User: The target is a copper amine oxidase-like N-terminal domain-containing protein from Gorillibacterium, possibly just one domain of it.

Target sequence: MKTKRLVVLFTAFTLLFGASVYAESMWGDYNGFSKIKVRVEGNELKVSDNEVPALVMNERTMIPLHQVASELRSLVNWNSATQTVEVYKPNVNMVFAQDVSKEDFTIKRPFARVDLGQTVDFVVCIDVDNLNVPVDGFRVSIVAPNGDTVANSNLIALRNPKDTSFWYYWPIKVAFSQKGNYKVKFAFQHKGEFVVVSEKTIVSK

Starting minibinder: MAEVTKEQIERALKLAERVEAGEAARVETDDNGVTQYEFEDGGYLFEIDDNYFFNLDDSPVPLAQAAS

Reply: Nothing here is measured in an assay; the structures and all effects on binding are a model's predictions.

User: In the first step, the binder's Val4 goes to Leu and Leu13 to Met. Does binding go down?

Reply: Yes, predicted binding drops sharply, and the model can no longer place the binder reliably. In the starting design, Val4 rests against the target's Val38 and Ile63 and makes backbone hydrogen bonds to its Arg39 and Glu41. Leu13, in the binder's first helix, meets target Leu65 and Ala69. Both changes stay hydrophobic, so shape may be the problem, though either could be responsible. The starting design remains the incumbent.

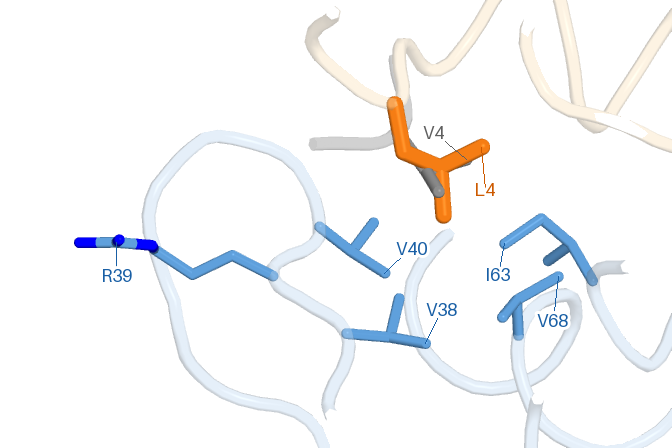
Val4 to Leu laid onto the earlier pose, with the old side chain gray, the new one orange and target residues, including Val38, Arg39 and Ile63, blue. Here and below, any dashes link polar atoms that lie close in one sampled model; the text follows the consensus of the predictions, so the two can differ.

User: Up, down or flat: binding after Ala2 to Ile and Ile48 to Ala?

Reply: Flat, by prediction, so neither is kept. Ile2, in the opening loop, retains the backbone hydrogen bonds to target Lys37 and Arg39 and adds contact with target Ile36. Shortening strand residue 48 gives up its contact with target Met57, and the pose shifts. The effects may cancel, or both may be small.

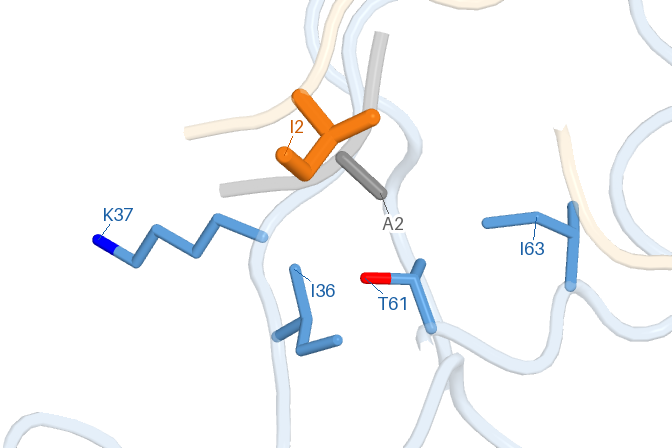
Ala2 to Ile near target Ile36, Lys37 and Thr61.

User: Does Ala2 to Ile with Glu10 to Asp bring stronger binding than the incumbent's?

Reply: No, modelled binding roughly matches it, and the incumbent stays. Ile2 keeps the same backbone bonds and now leans on target Thr61. In the first helix, Glu10 reaches target Leu72, whereas the shorter Asp finds no lasting partner. That contact seems to contribute little.

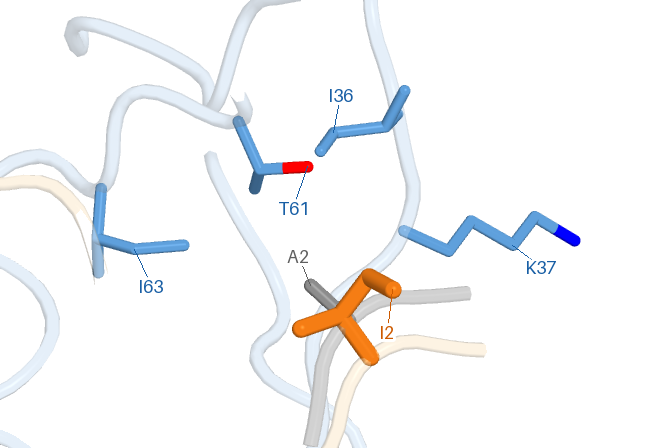
Ala2 to Ile near target Ile36 and Thr61, with the old binder laid onto the new pose.

User: If Leu13 to Ile, Ala16 to Ile and Val34 to Leu were the only differences, would binding remain the same?

Reply: Yes, it is expected to stay about the same, and none is adopted. Ile13 still meets target Leu65 but trades Ala69 for Val87. Ile16 settles against the target's Leu65 and Val85, where alanine only brushes Leu65. On a binder strand, Leu34 loosens the contact valine makes with target Met57. Hydrophobic contact is rearranged without a net benefit.

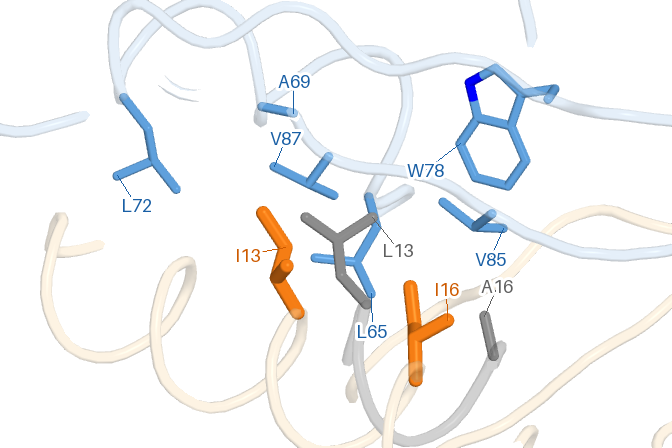
Leu13 to Ile and Ala16 to Ile beside target Leu65, Val85 and Val87.

User: I'm curious whether Val4 to Arg and Val61 to Glu leave the target bound more firmly.

Reply: No, far less firmly in the prediction, with no dependable pose, so both are dropped. Arginine brings a long, charged chain to valine's place against target Val38 and Ile63. Glutamate replaces a loop valine lying against target Met57, Asn58, Arg60 and Met62. Burying either charge could be costly. Both replacements of Val4 accompany a collapse, which hints at a tight site, although neither comes alone.

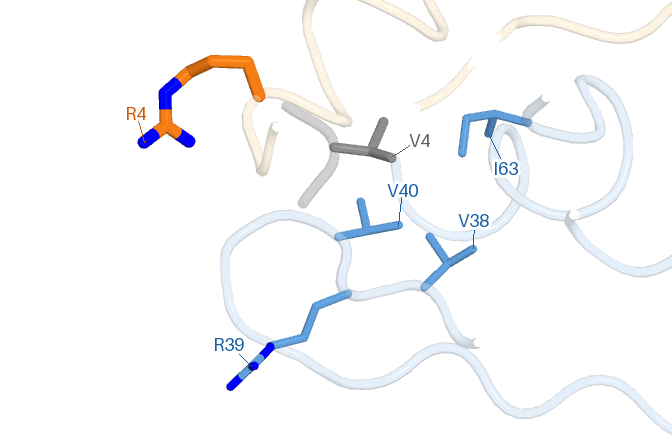
Val4 to Arg laid onto the earlier pose, near target Val38, Arg39 and Ile63.

User: After Ala2 to Pro and Phe53 to Trp, does binding go down?

Reply: No, predicted binding goes up, and this becomes the incumbent. Pro2 loses the backbone bond to target Lys37, consistent with proline having no amide hydrogen, but keeps the one to Arg39 and nestles against target Val38 and Thr61. In the binder's fourth strand, Trp53 covers the same target patch as phenylalanine: Val52, Leu55, Met62, Ile63 and Pro64. It also reaches target Tyr30 and hydrogen bonds to the backbone of target Pro53, which a phenylalanine ring cannot do. Either change could supply the gain.

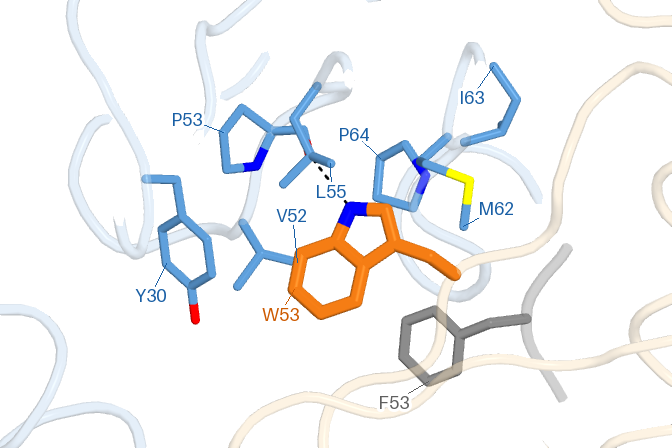
Phe53 to Trp among target Tyr30, Val52, Pro53, Leu55 and Met62.

User: Lys6 to Arg with Glu28 to Val: up, down or flat?

Reply: Flat in the model, so the incumbent holds. Arg6, in the first helix, keeps lysine's contact with target Leu72 and forms a salt bridge with target Glu41. It also approaches the target's positive Lys89, which may offset that attraction. Strand position 28 stays off the interface with either residue.

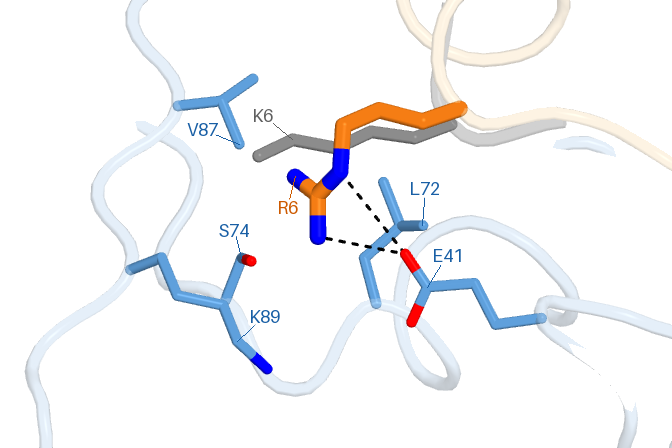
Lys6 to Arg near target Glu41, Leu72 and Lys89.

User: Do Met1 to Gln and Ala16 to Val bring stronger binding?

Reply: No, computed binding is about equal, and both are set aside. At the binder's tip, Gln1 keeps methionine's contacts with target Lys37 and Arg39 but loses Val38 and Glu44. Val16, like alanine, only grazes target Leu65. Neither position looks very demanding.

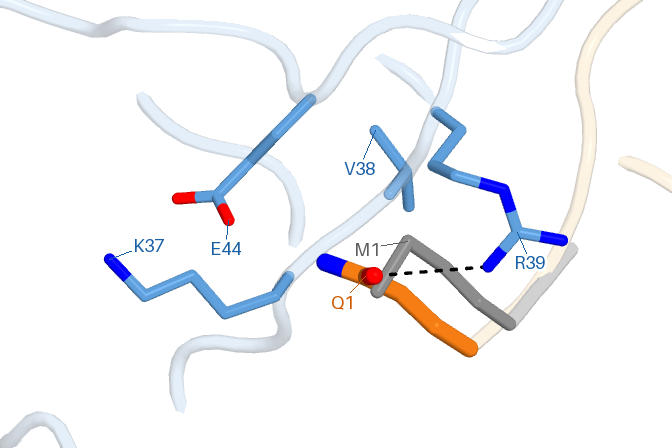
Met1 to Gln beside target Lys37, Val38, Arg39 and Glu44.

User: With only Glu10 to Ile and Ala21 to Arg, would binding remain the same?

Reply: No, it is predicted to increase, and both carry forward. Glu10 touches target Val87 in the incumbent, while Ile10 spans Val85 and Val87, plausibly a better match for that nonpolar surface than a carboxylate. Further along the helix, Arg21 reaches target Trp78, which alanine does not. Arginine's long chain and flat, charged end suit an aromatic ring. The credit cannot be divided between them.

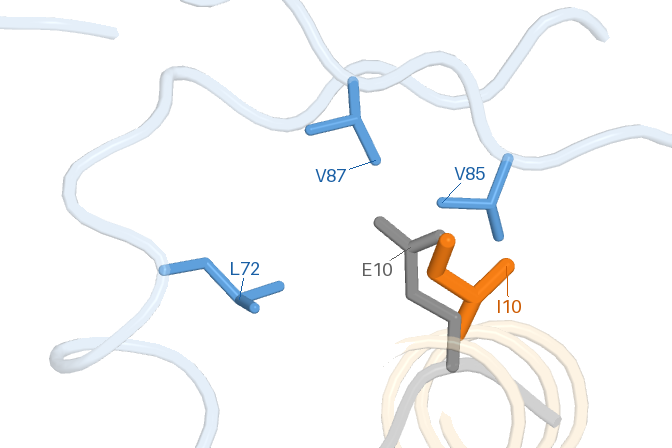
Glu10 to Ile near target Leu72, Val85 and Val87.

User: I wonder whether Trp53 to Phe and Gln65 to Pro make the hold firmer.

Reply: No, it is expected to be about as firm, so Trp53 and Gln65 stay. Phe53 gives up target Tyr30 and the bond to target Pro53 but covers the rest of the patch. Position 65, in the binder's second helix, has no persistent contact before or after. This suggests that either aromatic serves, and that tryptophan's extra contacts may not explain the earlier gain.

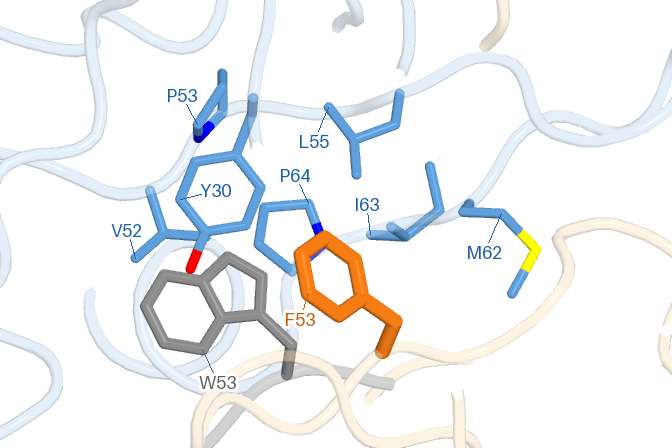
Trp53 to Phe among target Tyr30, Pro53, Leu55 and Met62.

User: Does binding fall after Met1 to Lys and Tyr52 to Phe?

Reply: No, it stays level in the prediction, and neither is kept. Lys1 forms a salt bridge with target Glu44 but loses contact with target Val38 and a backbone bond to Arg39. In the fourth strand, Phe52 preserves both the packing and the backbone hydrogen bonding with target Leu65, so tyrosine's hydroxyl appears dispensable.

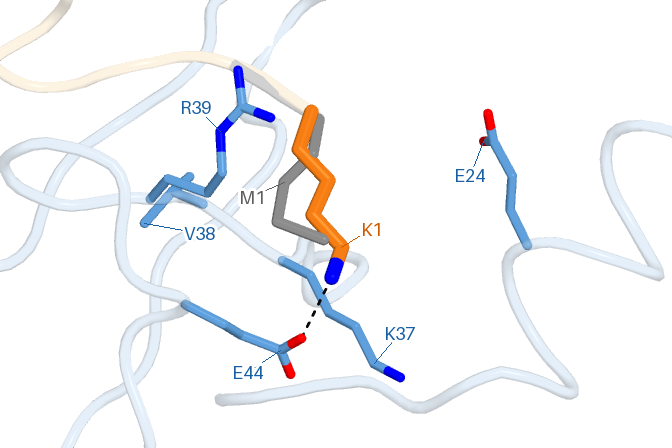
Met1 to Lys near target Val38, Arg39 and Glu44.

User: Up, down or flat after Leu13 to Lys and Ala64 to His?

Reply: Down, the model predicts, so the incumbent stands. Leu13 sits among target Leu65, Ala69, Val76 and Val85. Lysine loses Val85 and brings a charge into these hydrophobic surroundings, the likelier cause of the decline. His64, in the second helix, merely skims target Asn58 where alanine makes no contact, but it cannot be excluded. Binder Val4 also loses its backbone bond to target Glu41.

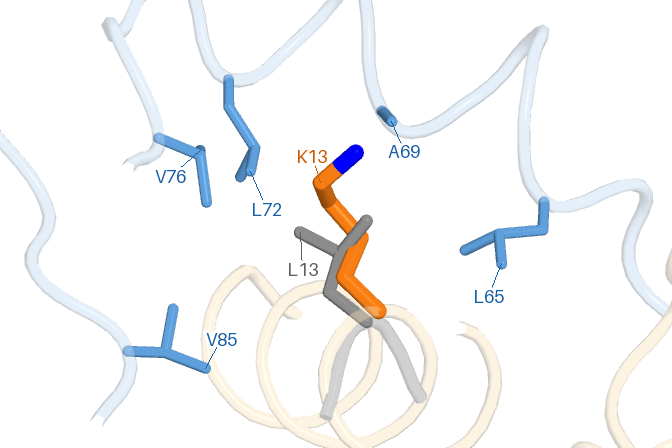
Leu13 to Lys among target Leu65, Ala69, Val76 and Val85.

User: Do Asn32 to Arg, Ala66 to Gly and Ser68 to Pro strengthen binding?

Reply: No, predicted binding is much the same, and none is adopted. Loop residue 32 gains a contact with target Phe33, while positions 66 and 68, at the binder's end, remain unengaged. Binder Arg21 comes away from target Trp78 with no net cost, so that contact may be replaceable.

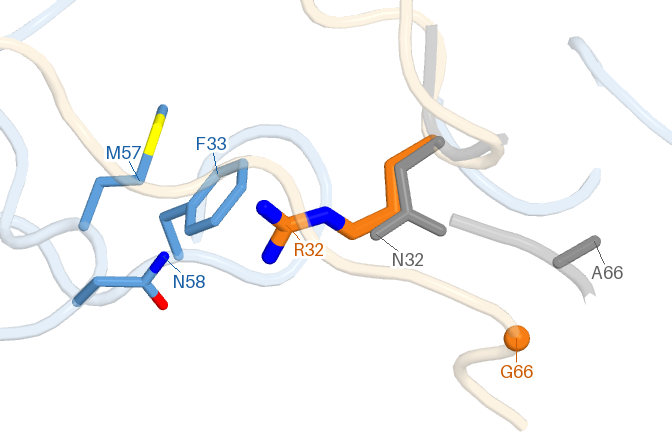
Asn32 to Arg and Ala66 to Gly near target Phe33, Met57 and Asn58, with the old binder laid onto the new pose.

User: Would binding remain the same with Lys14 to Ser, Glu23 to Leu and Ala66 to Leu?

Reply: No, modelled binding increases, making this the incumbent. Lys14, in the first helix, lies against target Trp78; serine instead meets target Thr84 and hydrogen bonds to the backbone of Val85. The pose shifts, and binder Arg18 now contacts target Trp78 and Gln83, bonding to the latter's backbone. The smaller serine may let the helix settle against this target strand. Leu23 only brushes target Trp78 and Gln83, and Leu66 does likewise with Phe33, Met57 and Asn58, but no change is tested alone.

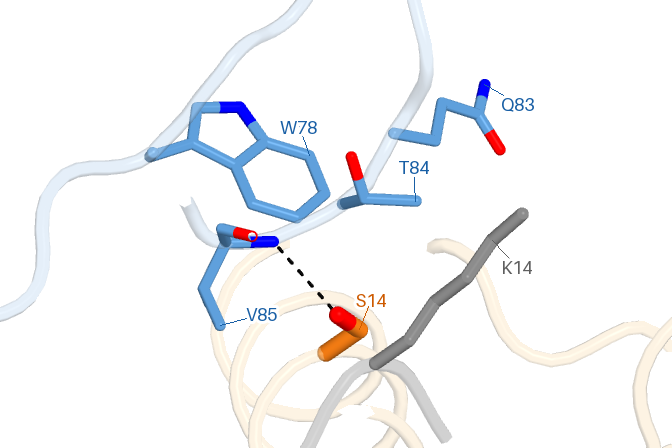
Lys14 to Ser beside target Trp78, Gln83, Thr84 and Val85.

User: I'm curious whether Pro2 to Ile and Arg21 to Gly leave the target held more firmly.

Reply: No, less firmly by prediction, and both are discarded. Ile2 keeps proline's contact with target Ile36, adds Thr61 and restores the backbone bond to Lys37. Gly21 loses target Trp78, the pose moves, and binder Ser14 and Arg18 lose their hydrogen bonds to the target's backbone. Glycine may loosen the helix, although losing proline's rigidity could also matter.

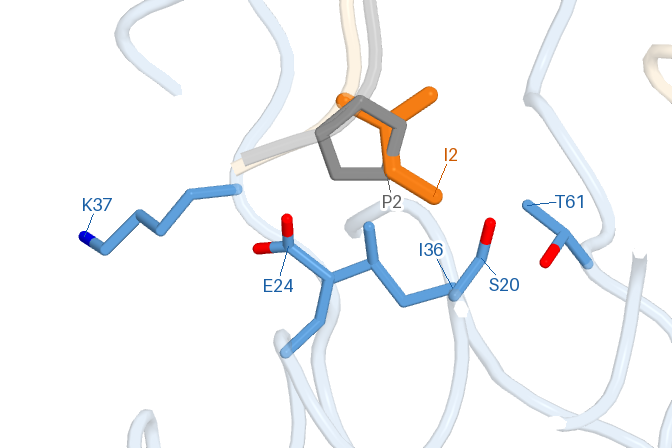
Pro2 to Ile near target Ile36, Lys37 and Thr61, with the old binder laid onto the new pose.

User: After Ala64 to Glu and Leu66 to Tyr, is binding lower?

Reply: No, it is computed to stay level, so the incumbent is unchanged. Glu64 has no regular partner, like alanine. Tyr66 turns leucine's glancing touch on target Met57 into proper packing, while binder Ile48 loses target Trp27. Extra contact from the second helix brings no evident benefit.

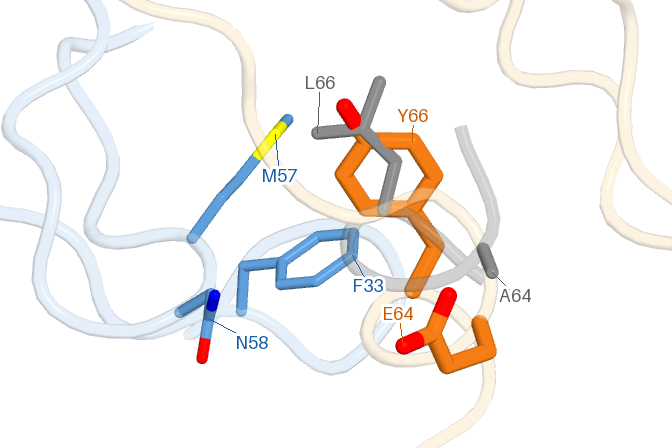
Leu66 to Tyr and Ala64 to Glu near target Phe33, Met57 and Asn58.

User: Ile9 to Lys, Phe46 to Tyr and Gln65 to Val: up, down or flat?

Reply: Steeply down in the prediction, with no trustworthy pose, so all are rejected. Ile9, in the first helix, fits against target Val68, Ala69 and Leu72, an unfavorable place for a charge. Tyrosine adds a hydroxyl to a strand residue resting on target Met62, and valine replaces a glutamine that contacts target Asn58. Lys9 is the leading suspect, without being isolated.

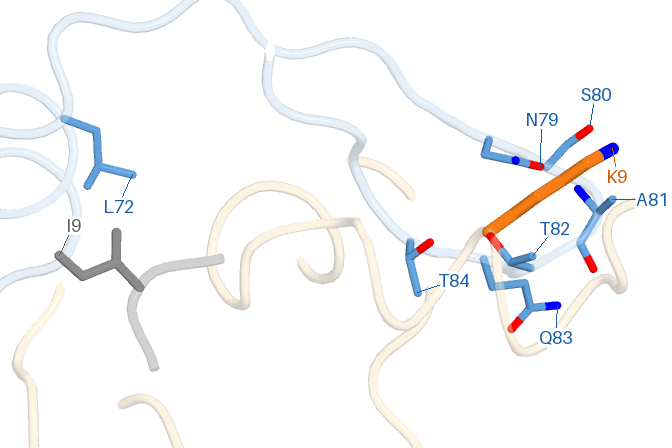
Ile9 to Lys laid onto the earlier pose, with target Leu72 and the stretch from Asn79 to Thr84.

User: Which design is best overall?

Reply: The incumbent, which is predicted to bind far better than the start. It carries Ala2 to Pro, Glu10 to Ile, Lys14 to Ser, Ala21 to Arg, Glu23 to Leu, Phe53 to Trp and Ala66 to Leu.

Final sequence: MPEVTKEQIIRALSLAERVERGLAARVETDDNGVTQYEFEDGGYLFEIDDNYWFNLDDSPVPLAQLAS

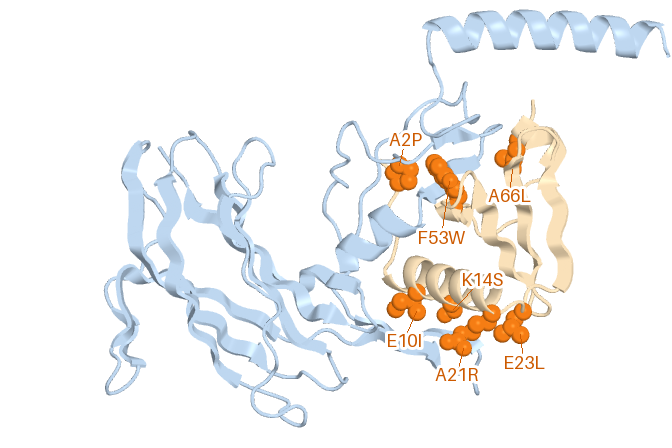
The final complex, with the target pale blue, the binder pale orange and side chains that differ from the start as orange spheres.

User: What does this target want from a binder?

Reply: The predictions favor a hydrophobic core bordered by backbone hydrogen bonds. The binder's opening loop pairs with target Arg39, with a compact Val4 against target Val38 and Ile63. Binder residues 52, 54 and 56 pair with the backbone of target Leu65, Ile63 and Thr61, while Trp or Phe at binder position 53 covers the patch around target Leu55 and Met62.

In the first helix, the predictions favor aliphatic side chains at 9, 10 and 13, facing the target's Leu65, Val68, Ala69, Leu72, Val85 and Val87. Beyond those, the best design uses a small polar Ser14 against the backbone of target Val85, and arginines at 18 and 21 against target Trp78.

They disfavor larger residues at binder position 4, charges at 4, 9, 13 or 61, and glycine at 21, though each warning comes from changes made together. Added salt bridges from positions 1 and 6 bring no predicted gain.